Design review of a minibinder against 3-oxoacyl-[acyl-carrier-protein] reductase

This site on 3-oxoacyl-[acyl-carrier-protein] reductase posed a problem of mixed chemistry. A binder had to cover a nonpolar surface of alanines and larger hydrophobic residues while accommodating arginines, carboxylates and the polar backbone of a strand. Nothing was measured in the laboratory: all structures and outcomes were computed.

Target sequence: MSDARKEASMEETLNVRSAPAGAPTPAASRGHGETSGATALVTGGSRGIGAAIAHALARTGMNVAVNHSGASSAAAARALCDELEGAYGIAAEPFAADVAGFDEARELVEAVRARFGRLDVLVNNAGITRDGLIMRMKEDDFDRVVDVNLKGAFNCMRHAAPIMARQRSGRIVNVSSVVGIAGNAGQINYAASKAGVIGMTKSLAKELGSRHVTVNAVAPGFIETDMTAHLGEKIRESAVSRIALGSFGRPEDVAAAVAFLASEAAGYITGQVIRVDGGMAV

Starting binder, 66 residues: MTDKEYLDRDIKIYSEYKEQQEKTLEQVKEKRKNGGNVTDEELLDEKRQLRFYILAIKWLEKLKKQ

Modelled complex:
Amino acid sequence: MSDARKEASMEETLNVRSAPAGAPTPAASRGHGETSGATALVTGGSRGIGAAIAHALARTGMNVAVNHSGASSAAAARALCDELEGAYGIAAEPFAADVAGFDEARELVEAVRARFGRLDVLVNNAGITRDGLIMRMKEDDFDRVVDVNLKGAFNCMRHAAPIMARQRSGRIVNVSSVVGIAGNAGQINYAASKAGVIGMTKSLAKELGSRHVTVNAVAPGFIETDMTAHLGEKIRESAVSRIALGSFGRPEDVAAAVAFLASEAAGYITGQVIRVDGGMAV
Amino acid sequence: MTDKEYLDRDIKIYSEYKEQQEKTLEQVKEKRKNGGNVTDEELLDEKRQLRFYILAIKWLEKLKKQ
Repeated sequence: MSDARKEASMEETLNVRSAPAGAPTPAASRGHGETSGATALVTGGSRGIGAAIAHALARTGMNVAVNHSGASSAAAARALCDELEGAYGIAAEPFAADVAGFDEARELVEAVRARFGRLDVLVNNAGITRDGLIMRMKEDDFDRVVDVNLKGAFNCMRHAAPIMARQRSGRIVNVSSVVGIAGNAGQINYAASKAGVIGMTKSLAKELGSRHVTVNAVAPGFIETDMTAHLGEKIRESAVSRIALGSFGRPEDVAAAVAFLASEAAGYITGQVIRVDGGMAV
Repeated sequence: MTDKEYLDRDIKIYSEYKEQQEKTLEQVKEKRKNGGNVTDEELLDEKRQLRFYILAIKWLEKLKKQ
């Protein structure tokens, strides 16, 4: 059904964490302390929206852990990290993990903290699609999407929250979707997972507010990515007609919202779902 | 990278988002005034979205002046 869609990198064989051992790279500072020396983990951070988010956070002076799914994405993740270090003078490192695994997510979060000494920002961006109409949707396609998009976000938050609560400082930004708000035919699994992320965002925000940790979601609309580059002309025209700004957004549009939510300036914003959708009628 | 070109681009884009959100909020208010089915929470959500863009633009402008 949807296996011919060449879906997200999380379908690929995952390696146990493969980040290279070595001396910690000193954190670099680009600003007067707002996010200097802070550490961000971006799940699914090697391409698309995740890579743009990694760039945006690095540009504010954060060290960046780029999570990716495994061997087939390792070269892209390393290349991105080298680019971030060269462009922004921060430390960046790739971490292979399948976030759908509860223990693997713990090892990921612990490895990031061990490498960088702290965890200030968690961006749950890892996600996949396995689209299909309900009458033909296979259970495995439902389960896998829920495991990666919903459970994966839970797993990372479950392991990051104690760290951030002890620090009395943290930002969690979950990447949901307008599909999690409005639904979309052929995406019942994706819609459920992204709607569930919104519920978790609101619930965890109430738990962590007293610890000075904010939890928010961004809900992207139609964003230009490698995946949307394959849309047929008619499908694209239909999607654009629903966008008030008249074009697909770019990954950088989403990344700018994430970077603001991760900043000290956003410390009173928690439990919110922010659409980045060009004014779609949802 | 953190140079003024990235900040100018982001400010321009988010200013367009803000202008569209102002139009959306006015449409929602007009619908409610005319008896349309608009809940208090739906109206509040649109106000929060506008406020988000206002604050994000202020943050970007502050970064540009550093």

The binder presented two helices. The first ran from target Arg59 past Asp253 to Ala244, while the second met target Arg275 and laid Phe52, Leu55, Ala56 and Trp59 against target Phe260.

1. There was reason to expect that Arg9 to Gln, Ile13 to Tyr and Arg48 to Lys together made binding far weaker than at the start. Binder Arg9 had rested on target Glu252, close to the like charge of Arg250, while Ile13 lay on target Asp253 and Arg48 grazed target Gln272. The variant could not be placed reliably, and no single substitution could be blamed.

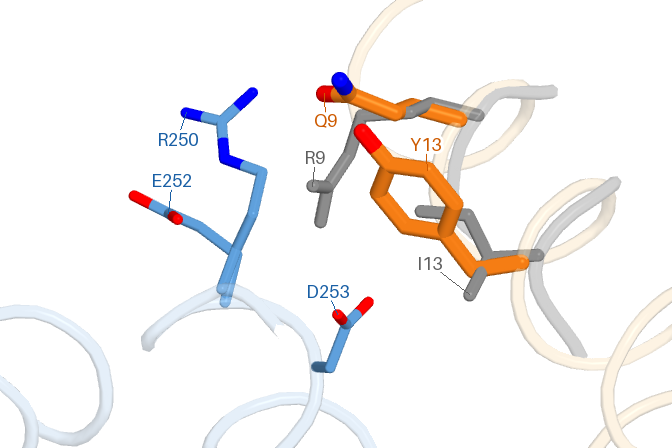
Arg9 to Gln and Ile13 to Tyr near target Arg250, Glu252 and Asp253, with old side chains gray, new ones orange and target residues blue. Throughout, dashed lines are the polar contacts of just the one model drawn; a bond that most other predictions lack is treated as absent in the text.

2. With Glu46 to Asp, predicted binding came out far weaker than for the running best. In the second helix, Glu46 had formed a salt bridge with target Arg275, and the variant had no dependable binding position. Aspartate keeps the charge but is one methylene shorter, so reach probably mattered.

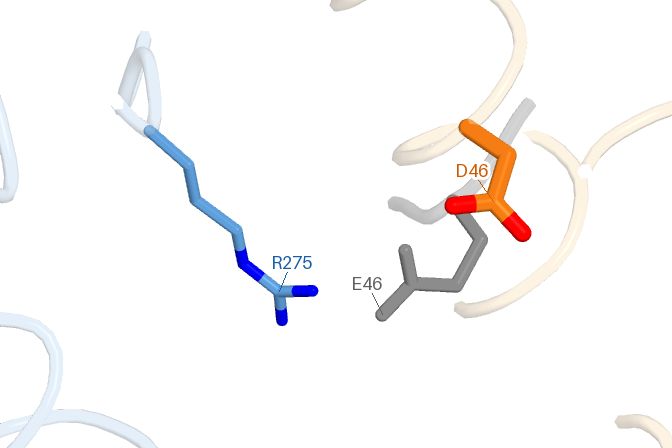
Glu46 to Asp beside target Arg275.

3. Due to Ile13 to Leu, the modelled interaction was undermined. Both side chains lay against target Asp253 from the first helix, so the contacts did not explain the loss. The starting design remained the running best.

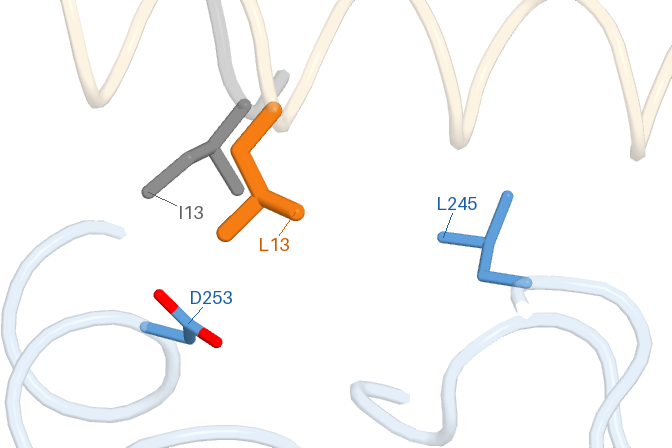
Ile13 to Leu near target Leu245 and Asp253.

4. For the Tyr14 to His variant, the computed strength of binding grew greatly. This first-helix tyrosine had covered target Ala256 and Ala257 and hydrogen-bonded to the backbone of Asp253 and Ala257. Histidine kept only the Ala256 contact, but binder Asp10 gained a salt bridge with target Arg59, and binder Ile13 reached target Glu252. The smaller ring may have let the helix settle more comfortably. His14 was carried forward.

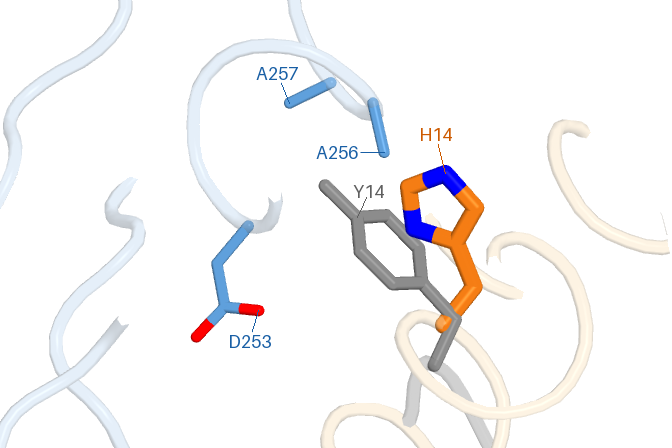
Tyr14 to His near target Asp253, Ala256 and Ala257.

5. The predicted effect of Gln49 to Asp on binding was strongly unfavorable. From the second helix, Gln49 had lain against target Arg275 and hydrogen-bonded to its backbone. Aspartate is shorter and lacks the amide's hydrogen-bond donor, which may explain why no convincing complex emerged despite a charge complementary to arginine.

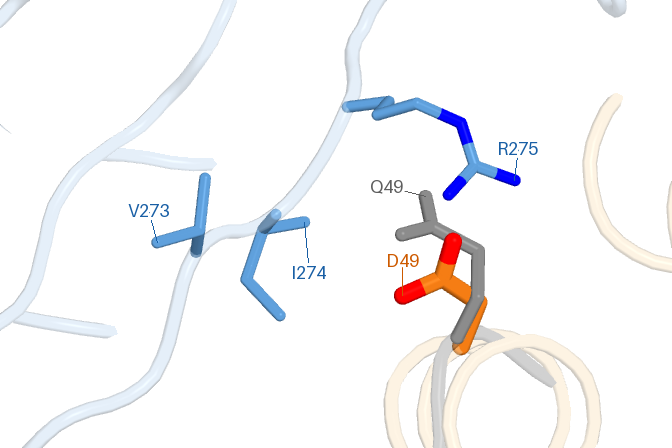
Gln49 to Asp, overlaid on the earlier design's pose, near target Val273, Ile274 and Arg275.

6. Glu16 to Asp, Arg48 to Tyr and Ala56 to Asp were together expected to make binding much weaker. Binder Glu16 and Arg48 had only brushed target Leu245 and Gln272, respectively, whereas binder Ala56 sat on target Phe260. A carboxylate against that ring was a plausible cost, but the variant's placement was uncertain and the substitutions were not separated.

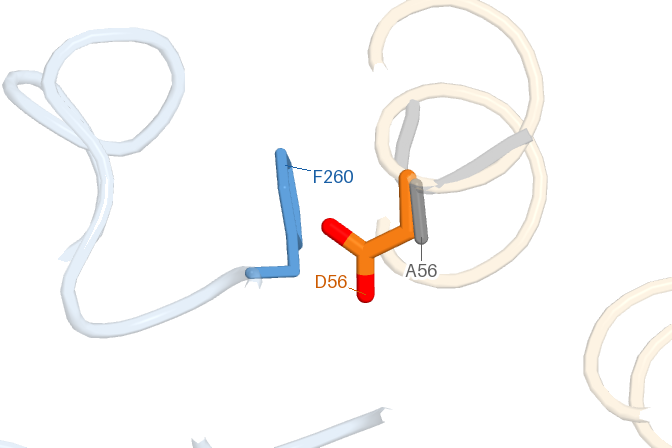
Binder Ala56 to Asp, overlaid on the earlier design's pose, beside target Phe260.

7. With Tyr53 to Phe, modelled binding came out stronger than for the running best. Removing the hydroxyl cost this second-helix residue its hydrogen bond to the backbone of target Arg275, leaving only a glancing contact. The contacts did not explain the gain, although a hydrogen bond does not always repay the cost of stripping water from a hydroxyl. Phe53 was kept.

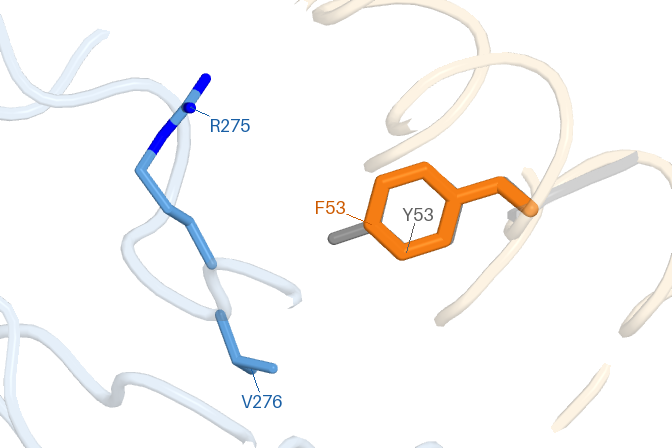
Tyr53 to Phe near target Arg275 and Val276.

8. Due to Gln49 to Val, the predicted interaction was severely undermined. No trustworthy arrangement replaced the one in which glutamine lay along target Arg275 and bonded to its backbone. Valine, like aspartate, is shorter and has no side-chain donor, suggesting that the position needed glutamine's length, its amide or both.

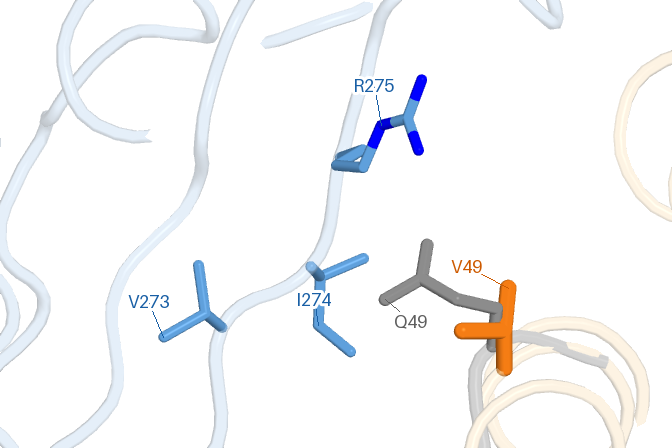
Gln49 to Val near target Val273, Ile274 and Arg275.

9. For the variant combining Gln20 to Asn, Arg48 to Ile and Ala56 to Pro, the expected strength of binding shrank sharply. Binder Gln20 had touched target Ala244 and Leu245, Arg48 had skimmed target Gln272, and binder Ala56 had met target Phe260. The new contacts could not be established. Proline may have distorted the second helix, though its effect was not isolated.

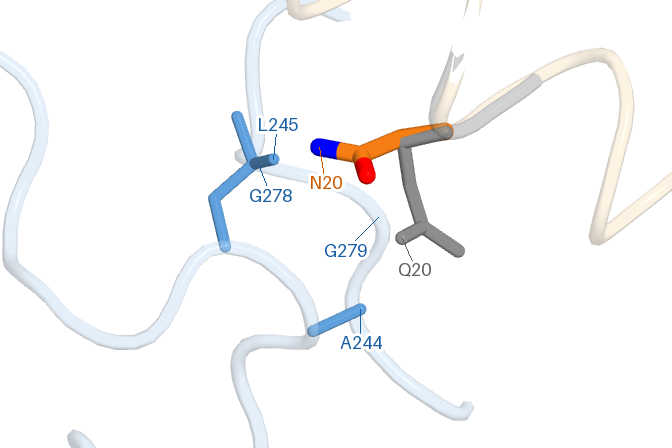
Gln20 to Asn, overlaid on the earlier design's pose, near target Ala244, Leu245, Gly278 and Gly279.

10. The computed effect of Gln66 to Lys on binding was essentially null. The binder's last residue had grazed target His32 and Glu34, and lysine grazed only Glu34. The chain end was probably too loosely engaged to profit from the opposite charge, and Gln66 stayed.

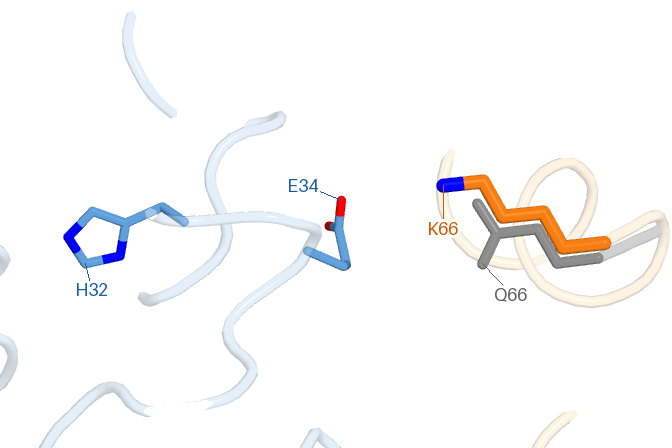
Gln66 to Lys near target His32 and Glu34.

11. There was reason to expect that Asn37 to Asp made binding neither appreciably stronger nor weaker. This binder loop position made no lasting contact with the target as either amide or acid. The substitution was not retained.

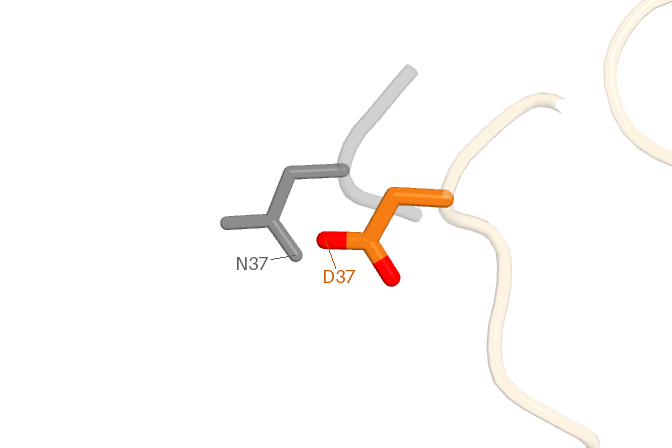
Asn37 to Asp, with no target residue close enough to be drawn.

12. With Tyr6 to Phe, Leu7 to Tyr and Asp10 to Thr, predicted binding came out stronger than for the running best. In the first helix, Tyr6 had met only target Arg59, whereas Phe6 also reached target Ala56, Glu252 and Ala256. Leu7 had scarcely reached target His32, while Tyr7 rested on both His32 and Arg59. Thr10 gave up the salt bridge to target Arg59, kept Ala256 and added Glu252. The binder shifted, bringing its Met1 onto target Arg59 and Glu252 and its Asp3 onto Arg59. Binder Arg9 left target Glu252 and the like charge of Arg59, and binder Tyr17 lost a hydrogen bond to target Asp253. Broader packing plausibly outweighed the lost polar bonds, and all three substitutions were carried forward without individual credit.

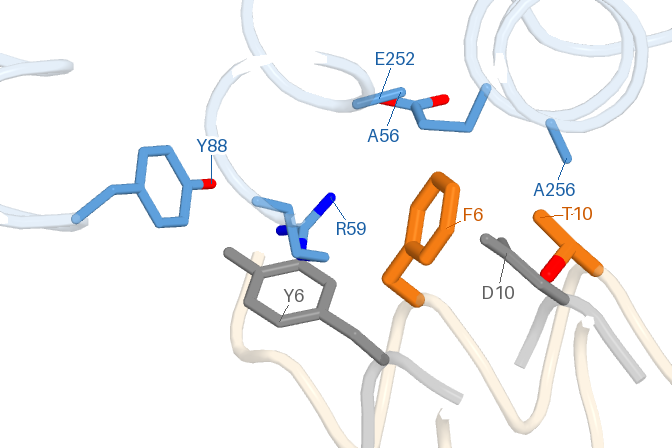
Tyr6 to Phe and Asp10 to Thr near target Ala56, Arg59, Tyr88, Glu252 and Ala256.

13. Due to Tyr7 to Pro, Arg48 to Gln and Ala56 to Ile, the modelled interaction was undermined. Pro7 gave up the contacts with target His32 and Arg59, Gln48 remained marginal at target Gln272, and Ile56 touched target Ala256 as well as Phe260. The binder moved, losing the Met1 bond and Asp3 packing at target Arg59, and the Phe6 contact with target Ala56. Loosening of the amino-terminal end was a likely cause, though no one substitution could be held responsible.

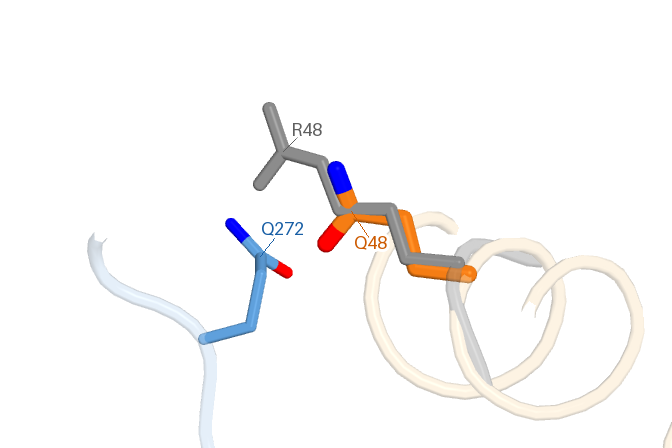
Arg48 to Gln beside target Gln272.

14. For the Phe6 to Asp variant, the computed strength of binding shrank greatly. Aspartate formed a salt bridge with target Arg59 but abandoned target Ala56, Glu252 and Ala256. Binder Met1 lost its contacts and Arg9 came off target Arg250, although binder Trp59 gained target Ala265. A charge pair apparently could not replace the ring's broad packing.

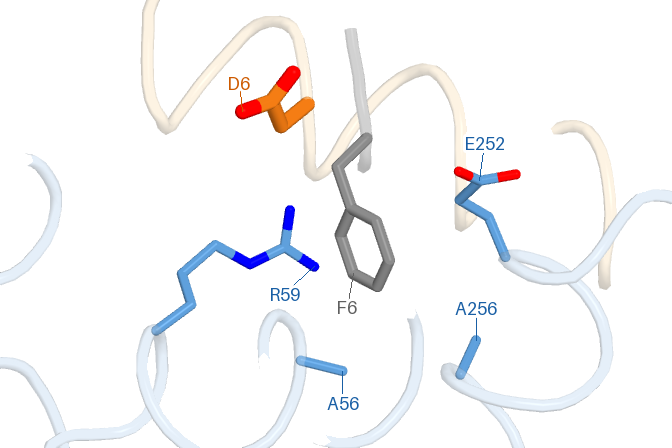
Phe6 to Asp near target Ala56, Arg59, Glu252 and Ala256.

15. The predicted effect of Met1 to His on binding was unfavorable. The binder's first residue had lain on target Glu252 and made a backbone hydrogen bond to target Arg59, whereas histidine held no stable contact. Binder Asp3 and Phe6 also lost packing. New contacts from binder Tyr17 to the backbone of target Gly278 and from Trp59 to target Ala265 did not compensate, suggesting that flexible methionine helped seat this end.

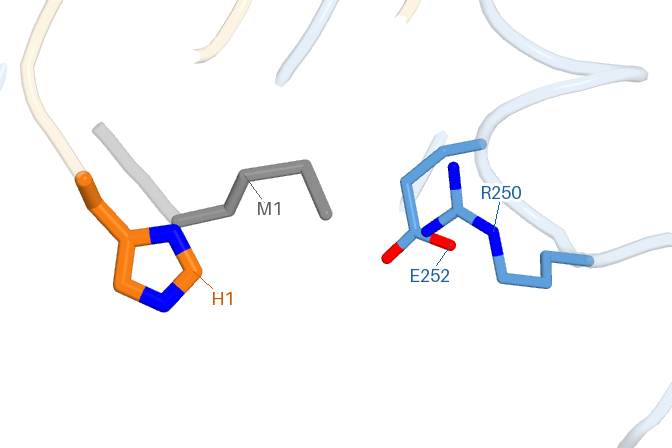
Met1 to His near target Arg250 and Glu252.

16. Asp3 to Thr was expected to leave binding about as strong as before. Early in the first helix, threonine still lay against target Arg59 and replaced the salt bridge with a hydrogen bond, while binder Tyr7 lost its contact with that arginine. Either polar partner seemed adequate, and Asp3 stayed.

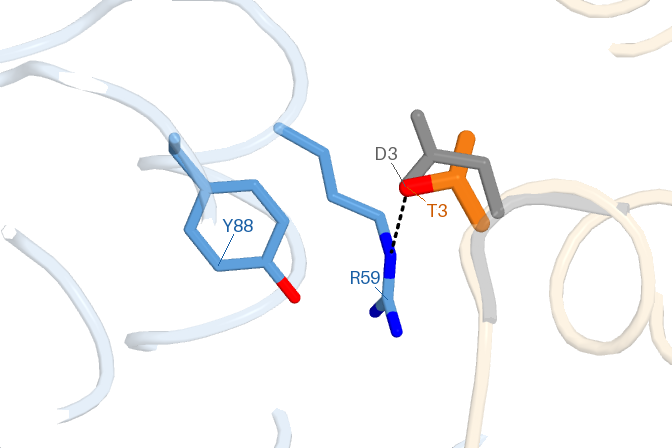
Asp3 to Thr, with the old binder overlaid on the new pose, near target Arg59 and Tyr88.

The overall best was variant 12, carrying Tyr6 to Phe, Leu7 to Tyr, Asp10 to Thr, Tyr14 to His and Tyr53 to Phe. It was predicted to bind far better than the start, with a confidently modelled interface in which His14 touched target Ala256 and Ala257 and hydrogen-bonded to the backbone of Asp253.

Final binder: MTDKEFYDRTIKIHSEYKEQQEKTLEQVKEKRKNGGNVTDEELLDEKRQLRFFILAIKWLEKLKKQ

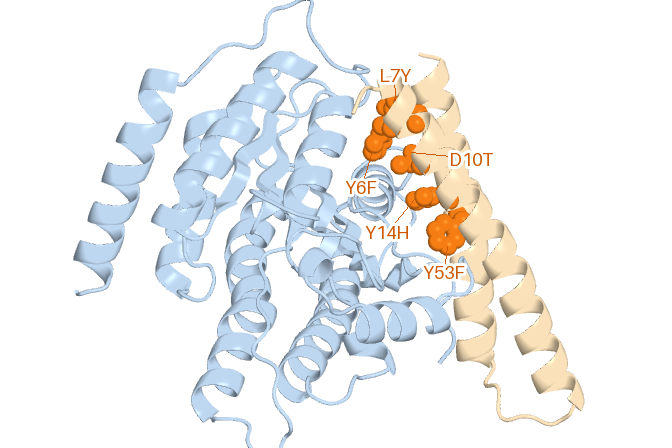
The whole final complex, with the target pale blue, the binder pale orange and side chains that differ from the start as orange spheres.

Along the binder's first helix, the predictions favored an aromatic ring at position 6 against target Ala56, Arg59, Glu252 and Ala256, best as Phe together with Tyr7 and Thr10. They also favored Met at the preceding chain end, a small polar partner for target Arg59 at position 3, Ile over Leu at 13, and His over the larger Tyr at 14. In the second helix they favored the long polar side chains of Glu46 and Gln49 at target Arg275, with Phe over Tyr at 53. Binder Phe52, Leu55 and Trp59 covered target Phe260, and Tyr17 covered target Leu245 and Val276, but none was varied. The predictions argued against shortening positions 46 or 49 and against trading the ring at 6 for an acid. Less certainly, they argued against replacing binder Ala56, which was changed only alongside other positions.